The target was the bacterial leucine-responsive regulatory protein.

Target sequence: MKKAKPSLSLDTFDLAILRILQQDATVPQRLIGESVGLSAPAVQRRIKRMQNDGVIASQVAVLEPGYVGLPLTIVAEVELKTESGGRIDEVKAEFLQAEEIQQCYYVTGETDFILILLVSDMAEYEAVTQRLFFGNENIRKFKTFVAMDRTKTSTCVNI

Starting minibinder sequence: SRRRARGAALRRNRFPGARELQEAFAAAEASLTVTFNDDETVTLDFEYTTGEVRTYTVDLRELPQ

Predicted complex (target, then binder):
């Protein structure tokens, strides 16, 4: 399926700039311009616009968790007892605050949330389950998978 | 080359601590489902890649504080 045209109306120059930035955001804007056929000021204006419009959500360093003391990646499936009465929003807020949760998806199907956690060891994960799952009466069950390998964890968007 | 979860923690019919959980998952052979039952018990299901499921039930009212 072709990507839907966004309300922002990105052109082919915008997309070419974005492809470069996704690979290396440190490329000087002059070199980006040489690659896509624009002046450096034109590249700068387009990047600023795409940042202001939210097309470029952020520009941050991507870390290898194992080198910063977080070698354990956990995938958790979480099922709630009830989803009505704003109870979903309460759980979302709690998961948003948890620093150990790198990603949280509210999903369709038999489970309600899929979580990606980065922790130092299983003792830390156990403490997280006590705080987030055992300490929350709305949790019906959770299932834990330990990632044996972080085979592909790219944030790249195929454009 | 499969590694077993250390059986002592699983055979004691108690809620696994962090070390027991780490040993079970280090074997790379299991997923763990924890279900909170309506009667204040917790069911632990270890599902192995062989398809075997081992189930334990813990009564939260009987755990040490």
């Amino acid at each position: 399926m072709k990507k839907a045209k966004p309300s922002l109306s990105l052109d082919t120059f915008d997309l070419a700039i974005l492809r470069i930035l996704q690979q290396d955001a440190t490329v000087p804007q002059r070199l980006i311009g040489e690659s896509v056929g624009l002046s450096a000021p034109a590249v700068q204006r387009r990047i600023k616009r795409m940042q202001n419009d939210g097309v470029i959500a952020s520009q941050v360093a991507v870390l290898e968790p194992g080198y910063v003391g977080l070698p354990l990646t956990i995938v958790a499936e979480v099922e709630l007892k009830t989803e009505s009465g704003g109870r979903i929003d309460e759980v979302k807020a709690e998961f948003l605050q948890a620093e150990e949760i790198q990603q949280c998806y509210y999903v369709t199907g038999e489970t309600d949330f899929i979580l990606i956690l980065l922790v130092s060891d299983m003792a830390e994960y156990e403490a997280v389950t006590q705080r987030l799952f055992f300490g929350n009466e709305n949790i019906r069950k959770f299932k834990t998978f330990v990632a044996m390998d972080r085979t592909k964890t790219s944030t790249c968007v195929n454009i | 080359s499969r590694r077993r979860a250390r059986g002592a923690a699983l055979r004691r019919n108690r809620f696994p601590g962090a070390r027991e959980l780490q040993e079970a998952f280090a074997a790379a052979e299991a997923s763990l489902t924890v279900t909170f039952n309506d009667d204040e018990t917790v069911t632990l299901d270890f599902e192995y890649t062989t398809g075997e499921v081992r189930t334990y039930t813990v009564d939260l009212r009987e755990l040490p504080q």

All structures and binding effects described here were predicted by computation, and nothing was measured.

The first mutant, F36L, was inferior to the starting design by the score. F36, on the binder's first strand, had rested against the target's F133, F134, I139, R140 and F142, with a backbone hydrogen bond to R140. With leucine there, the binder could not be placed reliably, suggesting that this largely hydrophobic patch needed the broad aromatic ring.

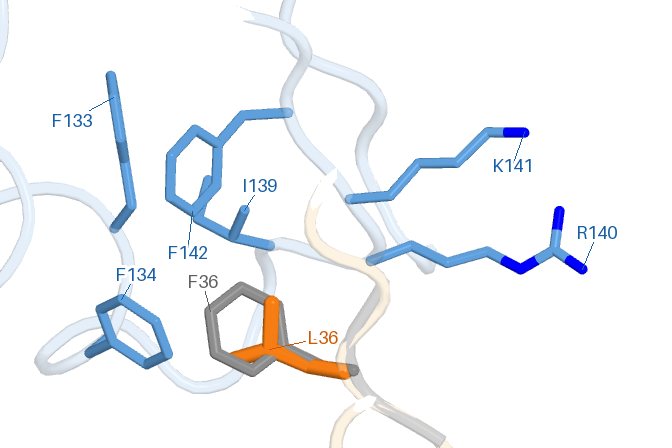
F36L, with the old side chain in gray, the new one in orange, and target residues F133, F134 and I139 to F142 in blue. Each close-up shows one of several predicted models, with close polar atoms joined by dashes; some don't hold up in repeat predictions, and the text doesn't count them.

T33W, on the same strand, also proved inferior. The threonine had lain against the target's K143, whereas the tryptophan mutant had no dependable predicted arrangement. The large indole may have been hard to fit where the binder's strand paired with the target's.

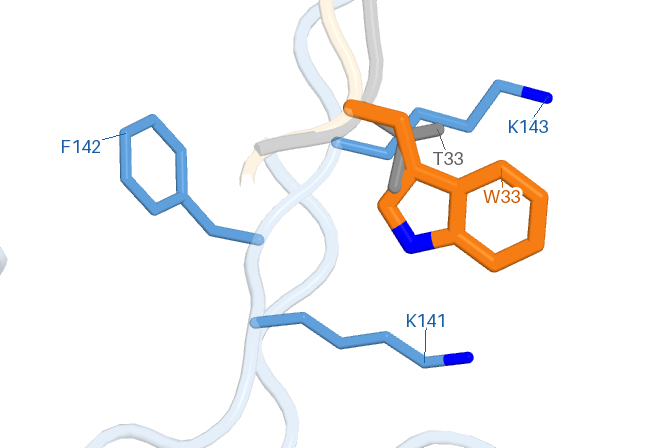
T33W beside target residues K141, F142 and K143.

F25L, in the binder's second helix, was superior by the score and became the best design so far. Phenylalanine had touched the target's M122, T144 and V146; leucine kept M122 and V146. The binder shifted, bringing its A28 against the target's V146, while its F15, A18 and Q22 left the target's F134, A123 and M122, respectively. A smaller hydrophobic side chain perhaps let the helix settle more comfortably.

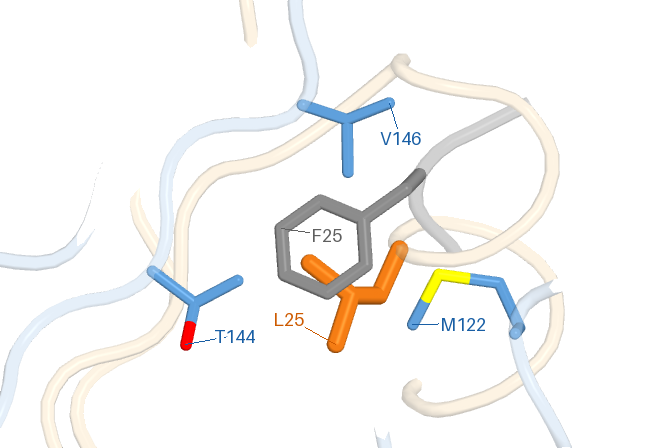
F25L with the target's M122, T144 and V146.

R4H left the score about level with that of the F25L design and was not kept. In the binder's first helix, arginine had made no lasting contact with the target. Histidine hydrogen-bonded to the backbone of the target's Q130 and touched G135, but these additions brought no clear predicted benefit.

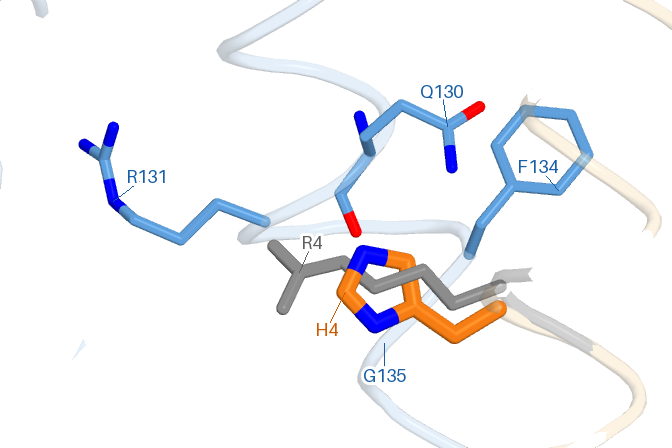
R4H near target residues Q130, R131, F134 and G135.

Further along that helix, R11T also made little difference and was set aside. Arginine had only grazed the target's E126 and Q130. Threonine sat against E126, and the backbone of the binder's A8 gained a hydrogen bond to Q130, so the long, charged side chain appeared dispensable.

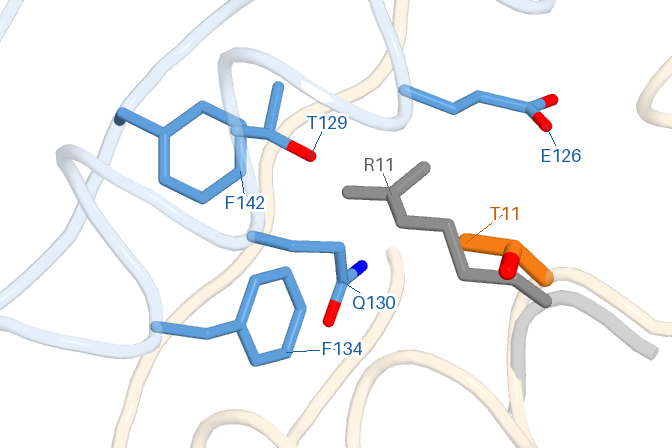
R11T with target residues including E126, T129 and Q130.

The score ranked T33V as inferior to the best design so far. Valine touched the target's K141 as well as K143, but the binder's S31 and T35 lost their contacts with the target's F145 and K141. Valine resembles threonine in size but lacks its hydroxyl, so this result and T33W together suggested a preference for a small, polar side chain beside the lysines.

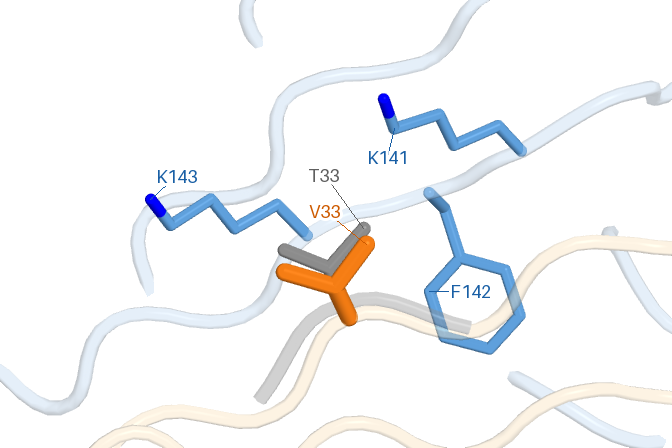
T33V alongside the target's K141, F142 and K143.

F36L, now made on the design carrying F25L, was again inferior. The phenylalanine had contacted the target's F134, I139, R140 and F142, and replacing it once more left the binder's position uncertain. The apparent need for the ring had survived the binder's earlier shift.

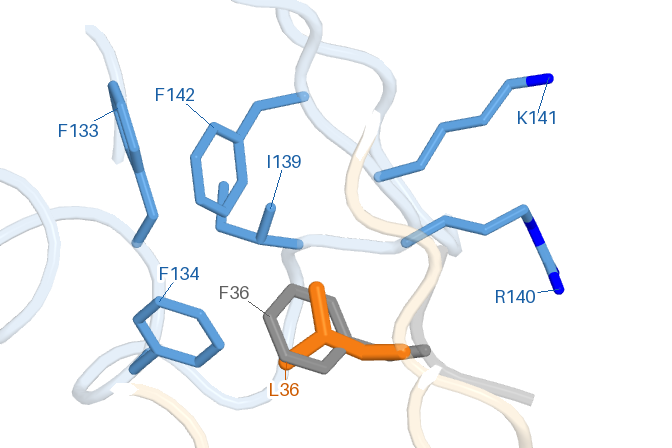
F36L among target residues F133, F134 and I139 to F142.

S31R was far inferior by the score. Serine, early in the binder's first strand, had fitted against the target's F145, and the mutant gave no trustworthy model of the complex. Arginine's bulk, or its positive charge near the target's K143, might have disturbed the strand pairing.

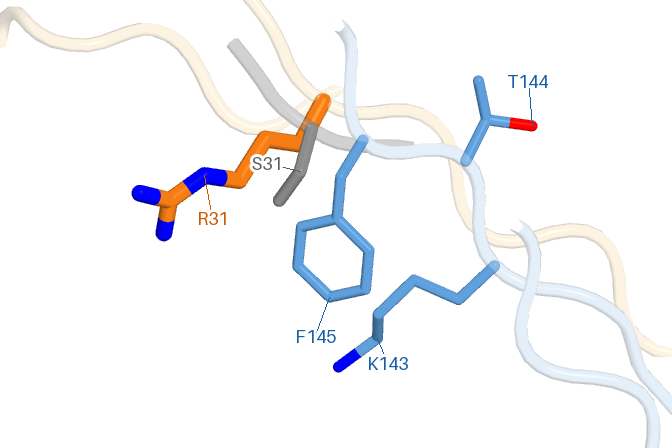
S31R next to the target's K143, T144 and F145.

R6L came out superior and joined F25L in the best design so far. Arginine had found no stable partner on the target, whereas leucine reached from the first helix to the target's F134. The binder's R4 and T33 also gained contacts with the target's G135 and K141, and its D38 formed a salt bridge with the target's R140. Covering an aromatic ring with a nonpolar side chain was a plausible source of the gain.

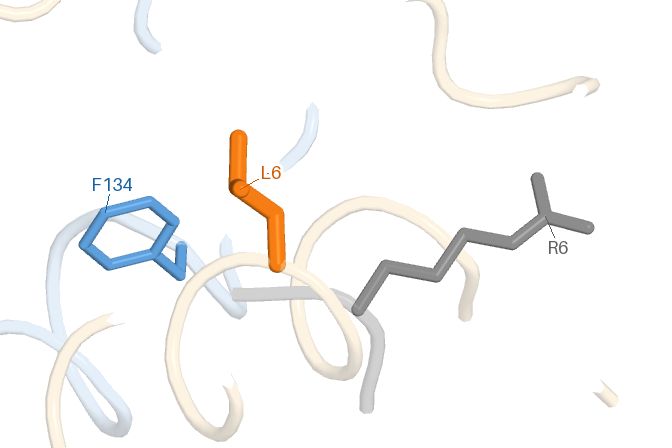
R6L and the target's F134.

With L10A, the design became inferior by the score. This first-helix leucine had also touched the target's F134, while alanine made no consistent contact. The binder's R3 moved against F134 but lost its hydrogen bond to the target's F133 backbone, and the binder's R4 and L25 parted from the target's G135 and V146. Such scattered changes suggested that L10 helped position the helices.

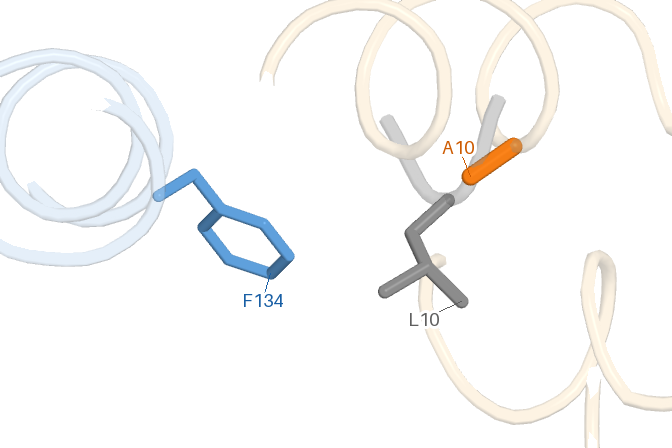
L10A shown with target residue F134.

Q22R was superior and was carried forward with F25L and R6L. Glutamine, in the binder's second helix, had only brushed the target's E126, but arginine formed a salt bridge with it. Pairing opposite charges probably explained the predicted improvement, which came even though the binder's L10 lost contact with the target's F134.

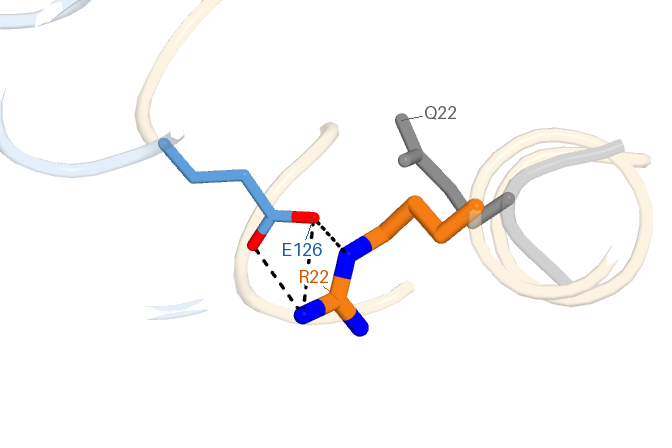
Q22R beside the target's E126.

F46L, in the binder's second strand, was far superior by the score and was added to the best design so far. Neither side chain made sustained contact with the target. Elsewhere, the binder's R22 settled against the target's E126, and its R3 lost a hydrogen bond to the backbone of the target's E137. These changes did not explain so large a gain; better packing within the binder was one possibility.

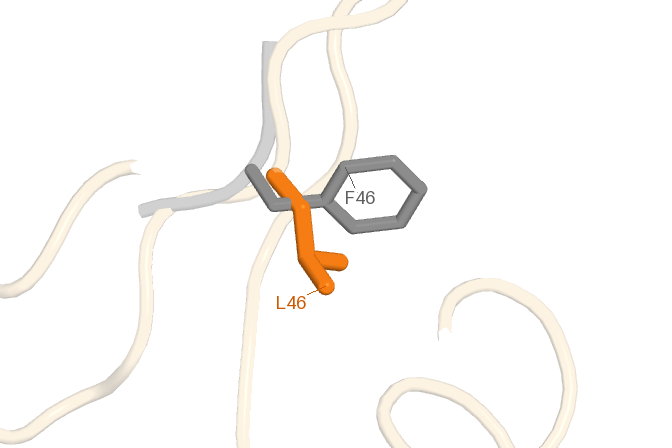
F46L, with no target residue near enough to be drawn.

L32A scored about the same as that design and was not adopted. Either residue paired with the target's T144 through a backbone hydrogen bond, which requires no particular side chain. The binder's R3, L10 and L25 regained contacts with the target's E137, F134 and T144, respectively, to no clear effect.

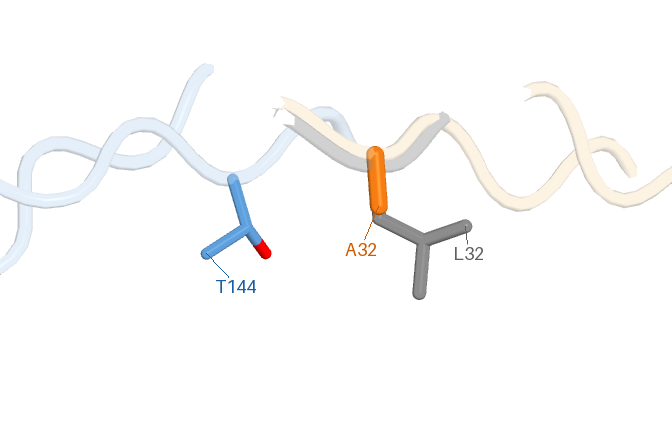
L32A with target residue T144.

By the score, F36Q was far inferior. Glutamine preserved the backbone hydrogen bond to the target's R140 and added a hydrogen bond to K81, but gave up the packing against F134, I139, R140 and F142. The binder's R3 also lost its salt bridge with the target's E137, although its S1 and R3 made new hydrogen bonds. Polar contacts seemed a poor substitute for the ring, which even hydrophobic leucine had failed to replace.

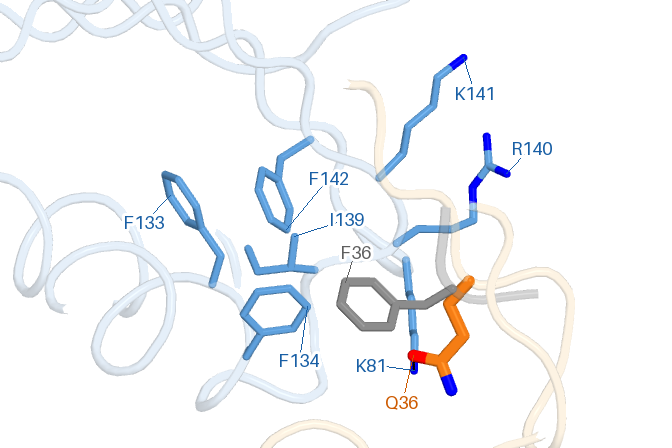
F36Q amid the target's K81, F133, F134 and I139 to F142.

R22Q, which restored the starting residue, was inferior. Glutamine still lay against the target's E126 but could not form the salt bridge, and no other contacts changed. This supported the inference that position 22 benefited from positive charge beyond simple contact.

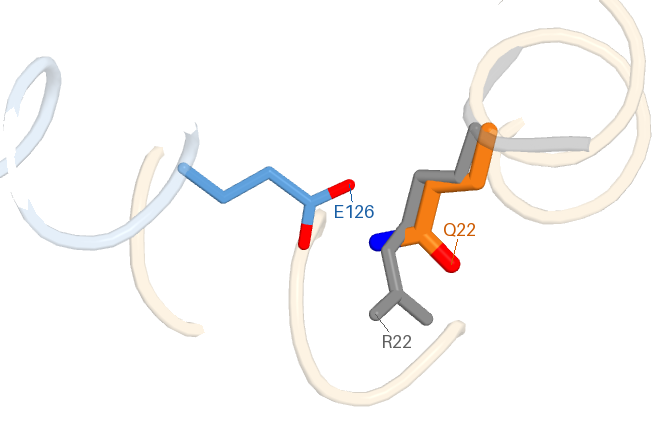
R22Q near target residue E126.

L25Y gave a far inferior score. Tyrosine retained the target's M122, lost V146, reached Y125 and T144, and hydrogen-bonded to T144. Meanwhile, the binder's R22 no longer packed closely against the target's E126. Since leucine had also outranked phenylalanine, an aromatic ring was probably too bulky for the second helix to sit well.

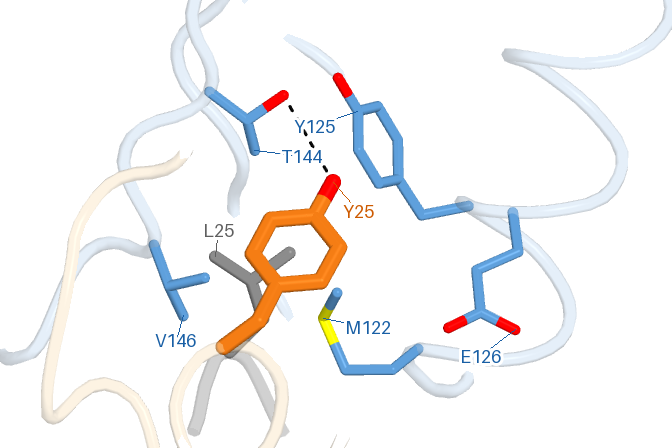
L25Y with the target's M122, Y125, E126, T144 and V146.

V34E, in the binder's first strand, was likewise far inferior. Valine had nestled against the target's F134 and F142; glutamate kept the contact and backbone hydrogen bond with F142 but lost F134. The binder's A8, R11 and R22 also lost contacts along the target's helix. Placing a carboxylate among aromatic rings likely carried a high cost, because it would shed water without gaining a charged partner.

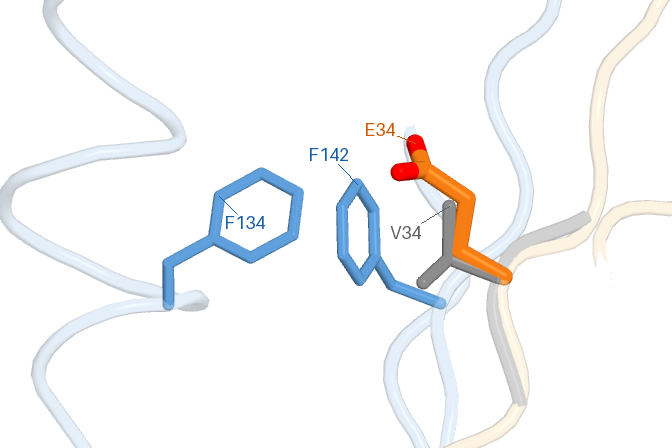
V34E beside target residues F134 and F142.

L32F was inferior to the best design so far. The backbone hydrogen bond to the target's T144 persisted, the ring added no target contact, and the binder's L25 came to touch T144. The contacts offered no clear explanation, though the tolerance of alanine hinted that extra bulk was the problem.

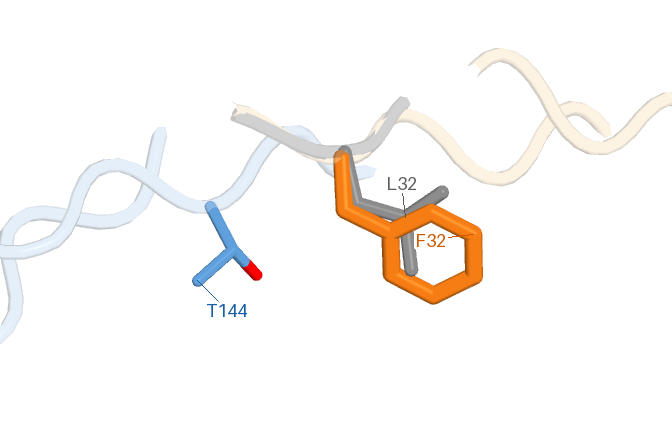
L32F and the target's T144.

E47D left the score essentially unchanged and was not retained. From the binder's second strand, both glutamate and aspartate only skimmed the target's K143. The salt bridge seen there in the starting design was already absent, so shortening the side chain presumably had little to disrupt.

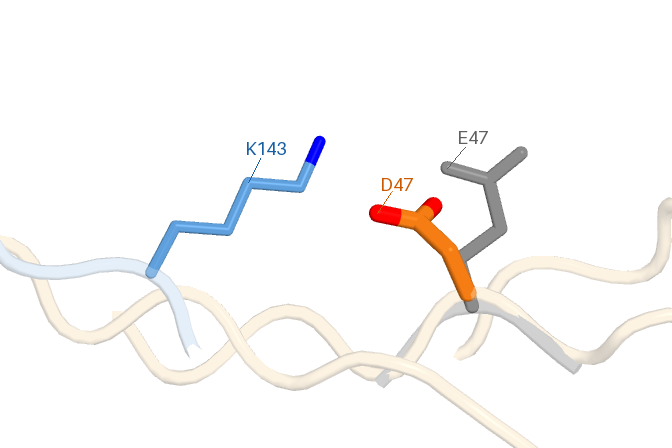
E47D shown with target residue K143.

The best design overall carried R6L+Q22R+F25L+F46L. It was far superior to the starting design by the score, and its interface was predicted with confidence.

Final sequence: SRRRALGAALRRNRFPGARELREALAAAEASLTVTFNDDETVTLDLEYTTGEVRTYTVDLRELPQ

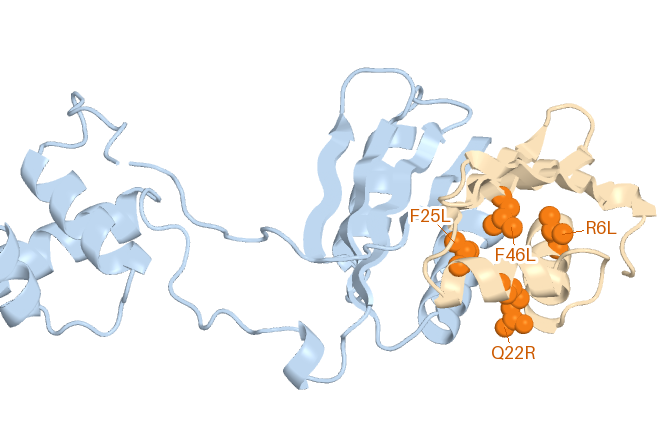
The whole final complex, with the target in pale blue, the binder in pale orange and the side chains that differ from the start as orange spheres.

Taken together, the predictions favored a binder whose first strand paired, through the backbones of residues 32, 34 and 36, with the target's T144, F142 and R140. They favored hydrophobic cover for the target's patch around F134 and F142, supplied by the binder's aromatic F36 and compact V34, with L6 against F134 and L10 apparently supporting the first helix. On the second helix, they preferred a medium-sized aliphatic residue at 25 against the target's M122 and V146, and a positive charge at 22 opposite the target's E126. The small, polar S31 and T33 suited the binder's strand, and leucine was strongly preferred to phenylalanine at its position 46, despite making no steady contact with the target.

The predictions disfavored bulky replacements at binder positions 31 to 33, valine at 33, aromatic rings at 25, alanine at 10, a negative charge at 34 and loss of the ring at 36. Binder positions 4, 11 and 47 tolerated the mutations tried, as 32 tolerated alanine. New hydrogen bonds were no guarantee of stronger predicted binding; matching the size and chemistry of each side chain to its surroundings appeared to matter more.